Interviewer: A proline in one of the target's loops sits where both antibody chains meet it. The target is a muconolactone isomerase domain-containing protein from Actinomycetes.

Target sequence: MPTFMVIATFDPETDLPQMKSVIAEEVAQVKVLQGEGRLTSLHISSARGTVFLGILAEDAAEAQATVQTLPMAKWWAIDVYPTDQPPA

Starting antibody Fv: VH: EVQLVESGAEVKKPGSSVKVSCMASGGTLNNYAVSWVRQAPGQGLEWMGGIYPGRGKTNYAQKFQGRVTITADASTSTVYMELSSLRSEDTAVYYCARLFLIISIGSIYAALDVWGQGTTVTVSS VL: QSALTQPASLSGSPGQSITISCSGSSSYMGDYALVSWYQQHPGKAPKLIIYDVSKRPSGVSDRLSGSKSGTTASLTISGLQAEDEADYYCSSIPSLLKSVFGGGTKLTVL

Predicted structure:
């Protein structure tokens, strides 16, 4: 099953208090996805307003749908990248 | 530690423009939002606008819309604020300030954690 | 006509505690508002003293504390000292590229 890199960026006009209000639900859903093996990596560049998610999925549509289960995803512009292992 | 160094004091005539610079020392501004905040003599702090250089985004307070332009030069880690059509009411100290932002699992907070020393702009005939 | 309302001035005696209030509409001071406080001595730039309602940056005295109830945030300074004489501003950050400030409170230590 391939790994996708999902790049999530948020608009600088994003309502920060509303994002903050769903933190507990976000943390819980991250744990669910990690426990299912669907979220394989998570990196955050706060200064660039960007979240990088490694998603194990059958195709790009499933990778996007997986990320969209996160409560904060409604504030993100989502780009999905198929990834390859570098040659040995 | 990061310090913000602003350009020197300016004396301007009504109707002209001023451009103030803000440069990071001991770090960079390229990965941070930067706000411009002014303070007229004896008055409070007034947010003018900000820039998010990594995304090429700006926002301006409605009061200054059309008169203020905020830009960034990544190669010199410098942010600029230009205010046009100056009036005597624009006499103030102009501060740049870095927005420290954390958006992570379990944490969202933001504040203006580093401030320049301020640039005095005097508008007189 | 500041977005956030603070008392214009307050005074206290050395050793006393004083509380500075900051109120605003729910859009700026509602639940989950990102509230900060700044201290400004005469002729100096503002300095961040409280962020996220109640957190202190490194190097800020534990005599300074913040809280919020409803749409009112509060900064409390205990054990007042002469160095606490300054202007104090509350601020709210509704988005990355928008900050609003209170009108400021001049604190005098008598």
């Amino acid at each position: 099953m391939p790994t996708f890199m999902v790049i999530a960026t948020f608009d600088p006009e994003t309502d920060l208090p509303q994002m903050k209000s769903v933190i507990a639900e976000e943390v819980a859903q991250v744990k669910v996805l990690q426990g299912e093996g669907r979220l394989t990596s998570l990196h955050i560049s706060s200064a660039r307003g960007t979240v990088f998610l490694g998603i194990l999925a059958e195709d790009a549509a499933e990778a996007q749908a997986t990320v969209q289960t996160l409560p904060m995803a409604k504030w993100w512009a989502i780009d999905v990248y198929p990834t390859d292992q570098p040659p040995a | 530690e990061v310090q913000l160094v602003e350009s020197g004091a300016e004396v301007k005539k009504p109707g002209s423009s001023v451009k103030v610079s803000c440069m990071a020392s001991g770090g960079t501004l390229n990965n941070y939002a930067v706000s411009w905040v002014r303070q007229a003599p004896g008055q409070g702090l007034e947010w003018m606008g900000g820039i998010y250089p990594g995304r090429g985004k700006t926002n301006y307070a409605q009061k200054f819309q059309g008169r203020v332009t905020i830009t960034a030069d990544a190669s010199t880690s410098t942010v600029y604020m230009e205010l046009s059509s100056l009036r005597s009411e624009d006499t103030a100290v102009y501060y740049c300030a870095r927005l420290f932002l954390i958006i992570s699992i379990g944490s969202i907070y933001a504040a203006l954690d580093v401030w320049g020393q301020g640039t005095t702009v005097t508008v007189s005939s | 006509q500041s977005a956030l309302t603070q008392p214009a001035s307050l005074s206290g005696s050395p050793g006393q505690s004083i509380t500075i209030s900051c109120s605003g509409s729910s859009s700026y001071m509602g639940d989950y508002a990102l509230v900060s406080w700044y201290q400004q001595h005469p002729g100096k730039a503002p300095k961040l003293i409280i962020y996220d309602v109640s957190k202190r940056p490194s190097g800020v005295s534990d005599r300074l504390s913040g809280s919020k109830s409803g749409t009112t945030a509060s900064l409390t300074i205990s054990g007042l000292q002469a160095e606490d004489e300054a202007d104090y501003y509350c601020s709210s950050i509704p988005s990355l590229l928008k900050s609003v400030f209170g009108g400021g409170t001049k604190l005098t230590v008598l």

How should I read what follows?

Designer: Every structure and outcome here is computed, and no affinity is measured. Numbering is sequential along each chain. Antibody residues carry VH or VL, and the others, like that proline, Pro12, are the target's.

Interviewer: Start with tyrosine in place of VH Asn31, valine in place of VL Leu34 and arginine in place of VL Leu97. The originals touch Arg48, Leu16 and Pro17, and Pro12, respectively. Is this expected to enhance or reduce affinity?

Designer: It is expected to reduce it. The tyrosine still meets Arg48 and the arginine adds a salt bridge with Glu13, but the shorter valine loses Pro17. That lost packing may matter, though no mutation is isolated.

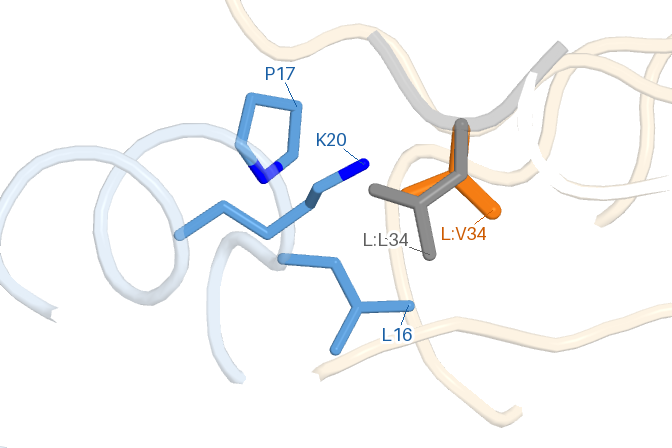
Valine in place of VL Leu34 near Leu16, Pro17 and Lys20, with the old side chain gray, the new orange and the target's residues blue. The close-ups each come from a single predicted structure, whose polar contacts are dashed; the discussion ignores those that don't recur across predictions.

Interviewer: Does leucine in place of VH Ile108, which lies against Met19, Lys20 and Ile23, retain, exceed or fall short of the starting binding?

Designer: It retains it, by prediction. Leucine packs against Leu16 and Met19, and its backbone hydrogen-bonds to Lys20. One hydrophobic fit apparently replaces another.

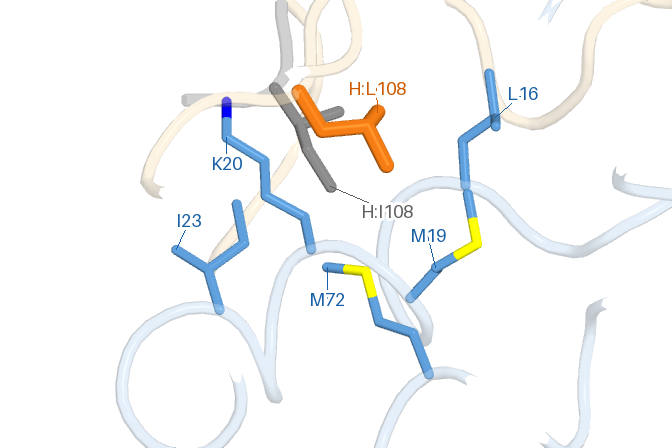
Leucine in place of VH Ile108, with Leu16, Met19, Lys20 and Ile23.

Interviewer: Is aspartate in place of VH Asn31, which rests on Arg48, likely to gain or lose affinity?

Designer: A gain is predicted, making this the running best. Aspartate has nearly the same shape but is negative, and its salt bridge with Arg48 probably explains the gain. Nearby, VH Arg55 and VH Lys57 also pick up contacts.

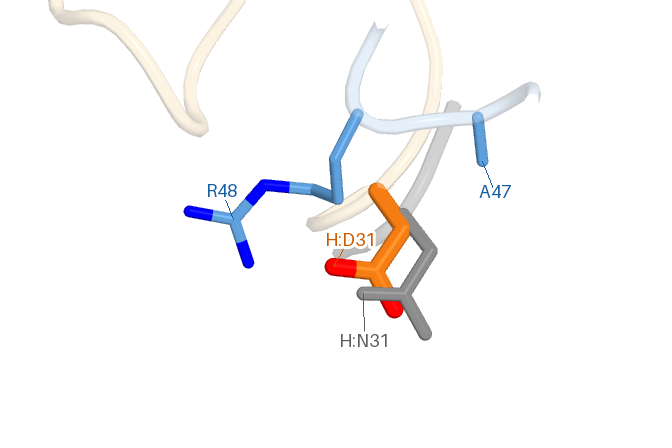
Aspartate in place of VH Asn31, beside Ala47 and Arg48.

Interviewer: Imagine leucine in place of VH Ile105, which touches Val27 and Leu42, and threonine in place of VL Ser99, which has no lasting contact. How would affinity compare?

Designer: It is modelled as comparable. Leucine trades Val27 for Val30 and keeps Leu42, while threonine makes no lasting contact either. This greasy patch seems to accept either isomer.

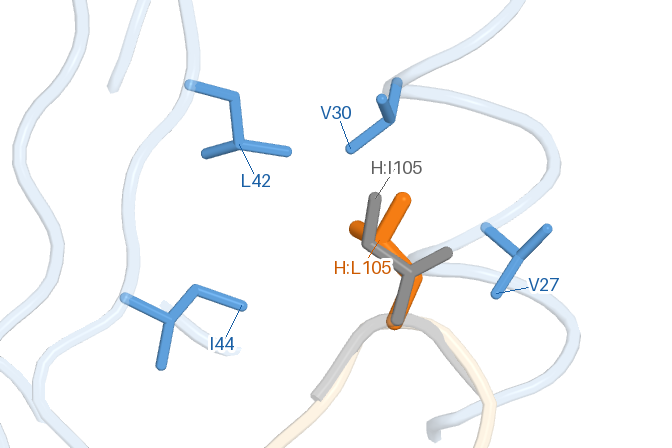
Leucine in place of VH Ile105, with Val27, Val30 and Leu42.

Interviewer: Pair that leucine instead with threonine in place of VH Ser107, which grazes Ile23. Tighter or looser?

Designer: Neither, in the prediction. Leucine reaches Val27, Val30 and Leu42, but threonine still only grazes Ile23, and VH Lys57 loses a salt bridge with Asp11.

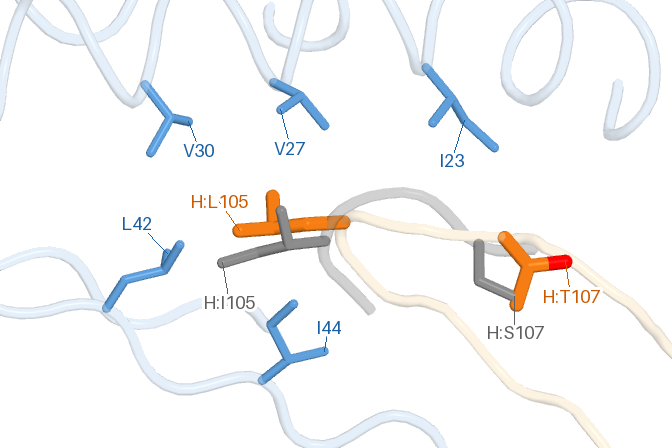
Leucine in place of VH Ile105 and threonine in place of VH Ser107, near Ile23, Val27, Val30 and Leu42.

Interviewer: VH Tyr52 lies on Pro12 and hydrogen-bonds to the Ala47 backbone. Should I expect a boost from arginine in its place, with valine in place of VH Ile105?

Designer: No, expect a decline. Valine keeps Val27 and Leu42. Arginine keeps Pro12 without the hydrogen bond, and VH Arg55 slips off Pro12. Extra positive charge near Arg48 could be unfavorable, but the smaller valine may contribute too.

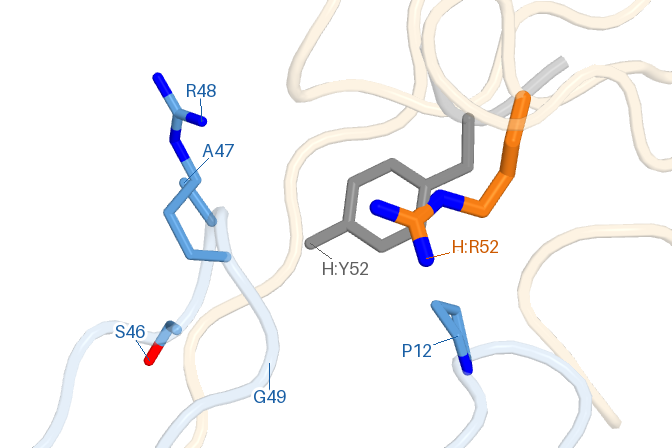
Arginine in place of VH Tyr52, with Pro12, Ala47 and Arg48.

Interviewer: Next is valine in place of VH Ile102, which skims Ser46, with glutamate in place of VL Asp52, which forms a salt bridge with Lys20. Enhancing or reducing?

Designer: It is expected to be neither. Valine remains peripheral and glutamate hardly reaches Lys20, so that salt bridge looks dispensable.

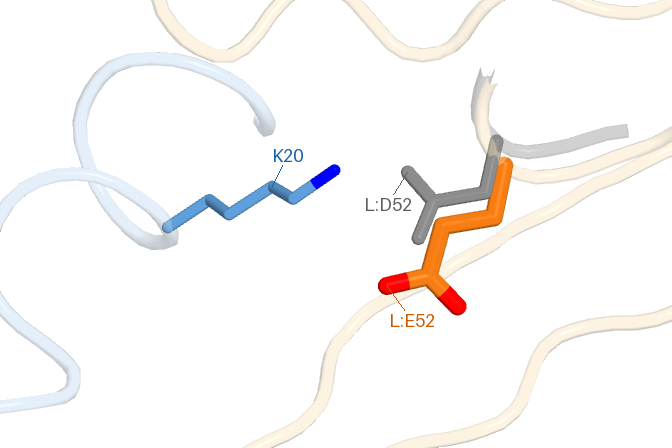
Glutamate in place of VL Asp52, near Lys20.

Interviewer: Take glutamine in place of VH Leu101 and tyrosines in place of VH Ile103 and VH Ile108. The first two touch Phe10, the second also bonding to Ser46 through its backbone. The third contacts Met19, Lys20 and Ile23. Does this variant match, exceed or fall short of the running best?

Designer: It is predicted to exceed it, and all three mutations carry forward. Glutamine hydrogen-bonds to the Ser46 backbone. VH Tyr103 keeps its contacts and spreads onto Ile44, Ser46, Val51 and Met72, while VH Tyr108 covers Leu16, Met19 and Lys20. The new bond or fuller packing could be responsible.

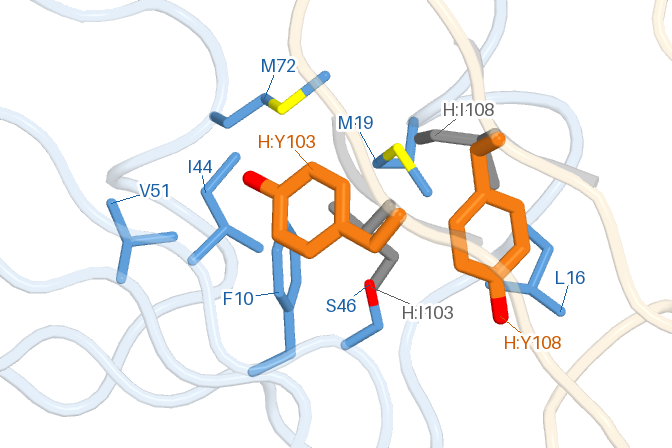
Tyrosines in place of VH Ile103 and VH Ile108, with Phe10, Leu16, Met19, Ile44, Val51 and Met72.

Interviewer: Consider glutamine in place of VL Tyr32, which spans Pro17, Lys20 and Ser21, and tyrosine in place of VL Ser95, which touches Glu13. Gain or loss?

Designer: A large predicted loss. Both keep their partners, but VL Leu34 leaves Pro17, and hydrogen bonds to Phe10 and Lys20 disappear elsewhere. Glutamine may be a poor substitute for a flat ring against the helix, or the new tyrosine may be too bulky.

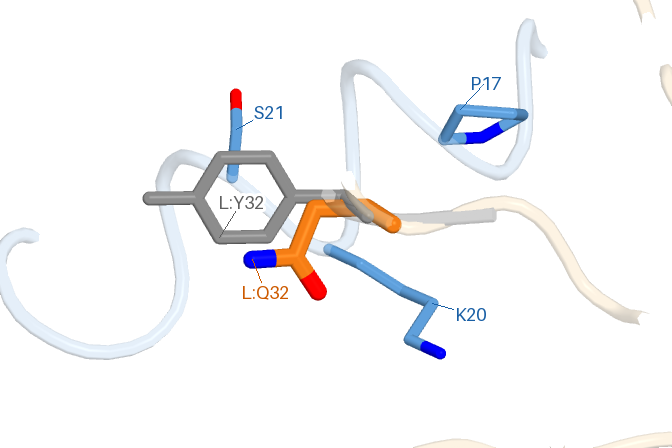
Glutamine in place of VL Tyr32, against Pro17, Lys20 and Ser21.

Interviewer: Suppose the only differences are glutamate in place of VH Asp31, the partner of Arg48, and histidine in place of VL Ser95, beside Glu13. How does affinity compare?

Designer: Predicted affinity is roughly unchanged. Glutamate preserves the salt bridge and histidine still meets Glu13. At Arg48, charge seems to matter more than length.

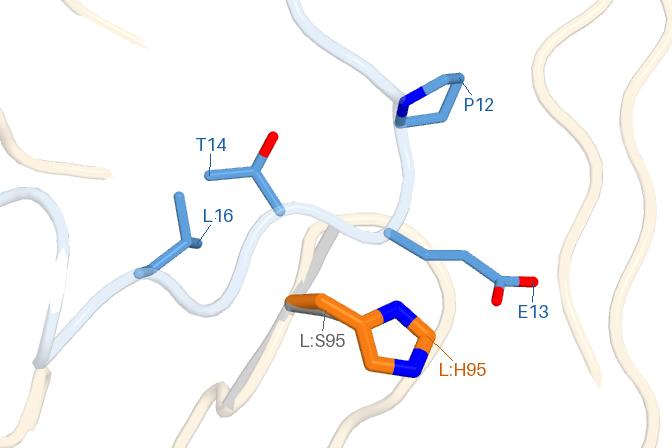
Histidine in place of VL Ser95, near Pro12, Glu13 and Thr14.

Interviewer: With phenylalanine in place of VH Tyr108, which covers Leu16, Met19 and Lys20, and threonine in place of VL Ser95 by Glu13, is the variant tighter or looser?

Designer: Neither, as modelled. Threonine keeps Glu13, and phenylalanine keeps Leu16 and Met19 but stops packing against Lys20. The hydroxyl appears optional.

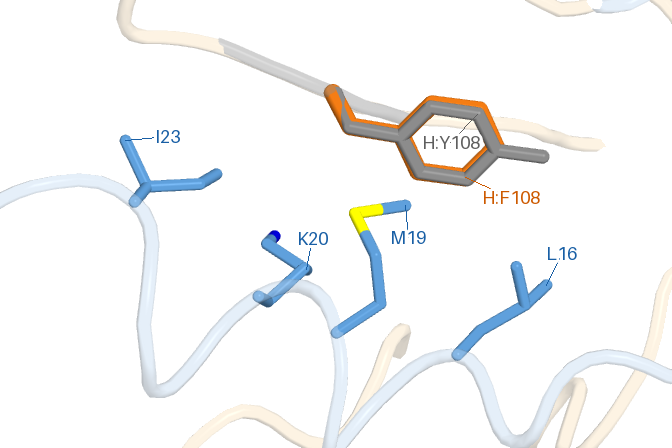
Phenylalanine in place of VH Tyr108, with Leu16, Met19 and Lys20.

Interviewer: Try phenylalanine in place of VH Tyr52, which contacts Pro12 and Ala47, arginine in place of VH Gly106, which brushes Ile23 and Val27, and tryptophan in place of VL Ala33, which brushes Pro17. Should I expect a boost?

Designer: No, expect no change. Phenylalanine keeps Pro12 without the Ala47 bond, tryptophan settles on Pro17, and arginine approaches the like-charged Lys31. Gains and losses may cancel.

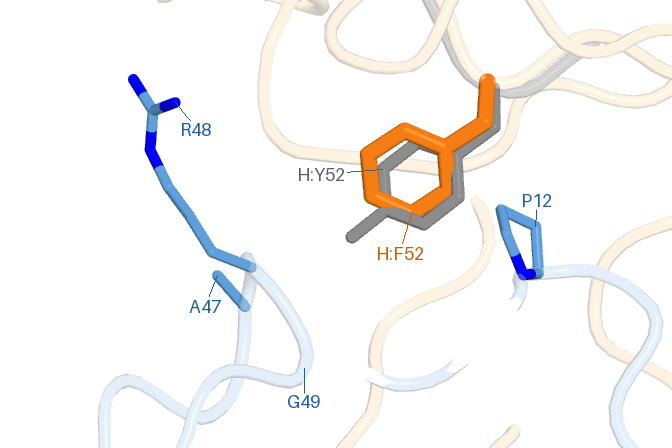
Phenylalanine in place of VH Tyr52, with Pro12 and Ala47.

Interviewer: VL Pro94 bonds to Leu16 backbone to backbone, and VL Ser95 touches Glu13. Is isoleucine in place of each enhancing or reducing?

Designer: Neither is expected. Both interactions survive, which makes sense for a bond that uses no side-chain atoms.

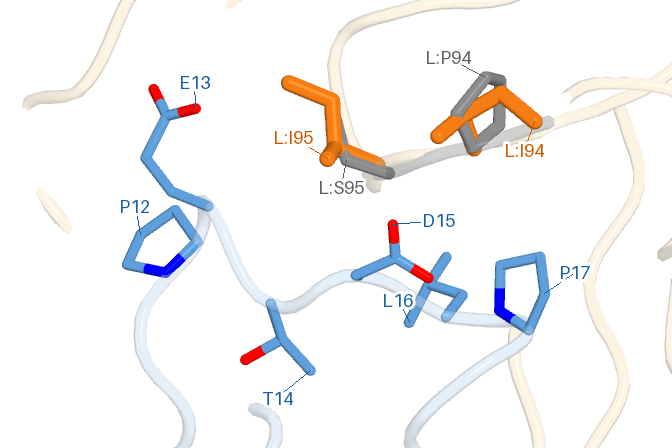
Isoleucines in place of VL Pro94 and VL Ser95, near Glu13 and Leu16.

Interviewer: Now put leucine in place of VL Pro94, with its Leu16 bond, and isoleucine in place of VH Tyr103, which reaches Phe10, Ile44, Ser46, Val51 and Met72. Does that retain, exceed or fall short of the running best?

Designer: It exceeds it in the prediction and becomes the running best. Leucine keeps the Leu16 bond. Isoleucine gives up Val51 and Met72, keeps the rest and adds Gly49. The contacts don't explain the gain, but the tyrosine's wider reach is apparently unnecessary.

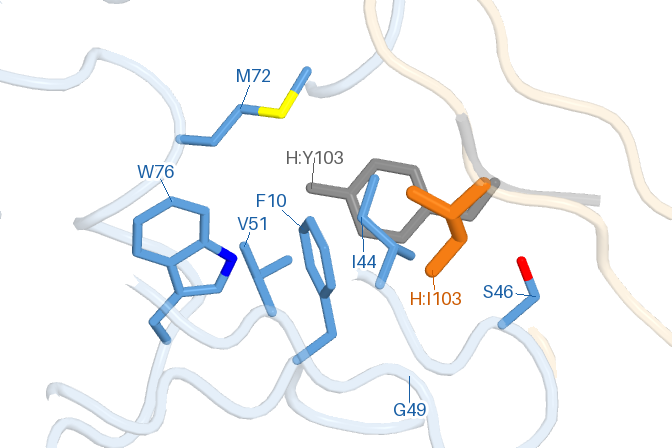
Isoleucine in place of VH Tyr103, with Phe10, Ile44, Ser46, Gly49, Val51 and Met72.

Interviewer: Would threonine in place of VH Tyr52, with its Pro12 contact and Ala47 bond, gain or lose affinity?

Designer: Predicted affinity holds. Threonine keeps only Pro12, so neither ring nor bond seems essential. The earlier decline with arginine therefore more plausibly reflects its charge or the accompanying valine.

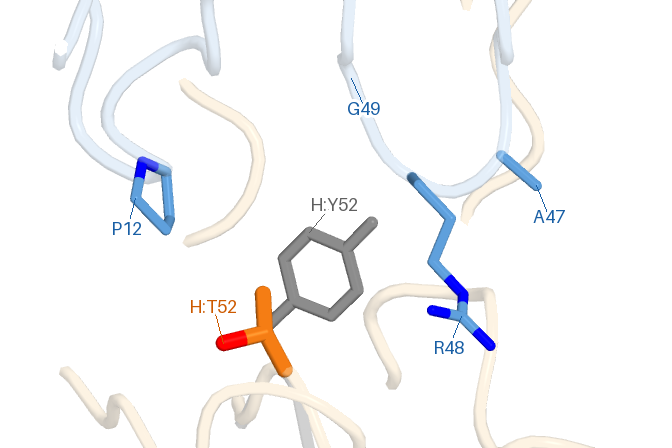
Threonine in place of VH Tyr52, with Pro12 and Ala47.

Interviewer: Imagine phenylalanine in place of VH Tyr108, on Leu16, Met19 and Lys20, with arginines in place of VL Tyr32, on Pro17, Lys20 and Ser21, and VL Ser95, on Glu13. How would affinity compare?

Designer: It is predicted to be far lower. The arginines keep those partners and phenylalanine drops Lys20, while VL Leu96 loses its backbone bond to Pro12 and VL Leu97 leaves that proline. Phenylalanine is tolerated earlier, so the arginines are likelier causes. Both large losses remove VL Tyr32, though both also enlarge VL Ser95.

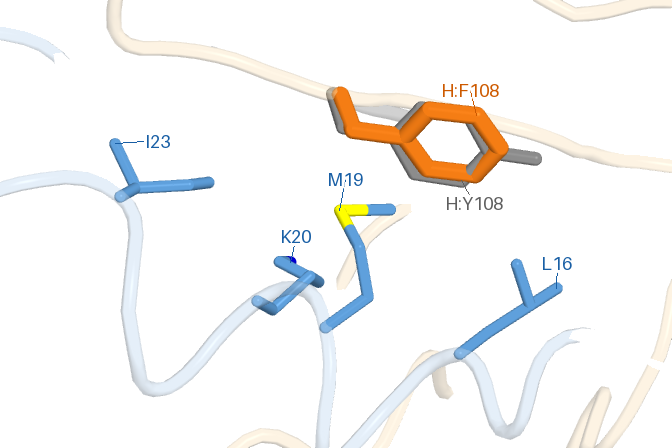
Phenylalanine in place of VH Tyr108, near Leu16, Met19, Lys20 and Ile23.

Interviewer: Which design is best overall?

Designer: The one with VH Asp31, VH Gln101, VH Tyr108 and VL Leu94. It is predicted to bind far better than the start, with a confidently modelled interface.

Final sequence: VH: EVQLVESGAEVKKPGSSVKVSCMASGGTLNDYAVSWVRQAPGQGLEWMGGIYPGRGKTNYAQKFQGRVTITADASTSTVYMELSSLRSEDTAVYYCARLFQIISIGSYYAALDVWGQGTTVTVSS VL: QSALTQPASLSGSPGQSITISCSGSSSYMGDYALVSWYQQHPGKAPKLIIYDVSKRPSGVSDRLSGSKSGTTASLTISGLQAEDEADYYCSSILSLLKSVFGGGTKLTVL

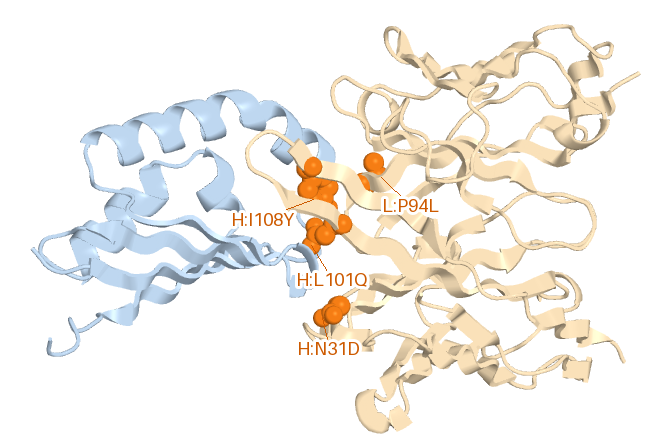
The final complex, target pale blue and antibody pale orange, with side chains that differ from the start as orange spheres.

Interviewer: What does this target want from a binder?

Designer: The predictions favor an acidic side chain at VH 31 facing Arg48, the only gain traced to a single mutation. They favor hydrophobic residues at VH 103, 105 and 108, covering Phe10, Ile44, Leu42, Leu16 and Met19. The best design also has glutamine at VH 101 bonding to the Ser46 backbone, and VL 94 and 96 making backbone bonds to Leu16 and Pro12.

They favor keeping VL Tyr32 and VL Leu34 against the helix at Pro17, and VL Leu97 on Pro12. VH 52 accepts uncharged residues of differing size, and VL 95 accepts histidine, threonine or isoleucine. They caution against arginine at VH 52 or VL 97, and tyrosine or arginine at VL 95, though each of these warnings comes from combined mutations.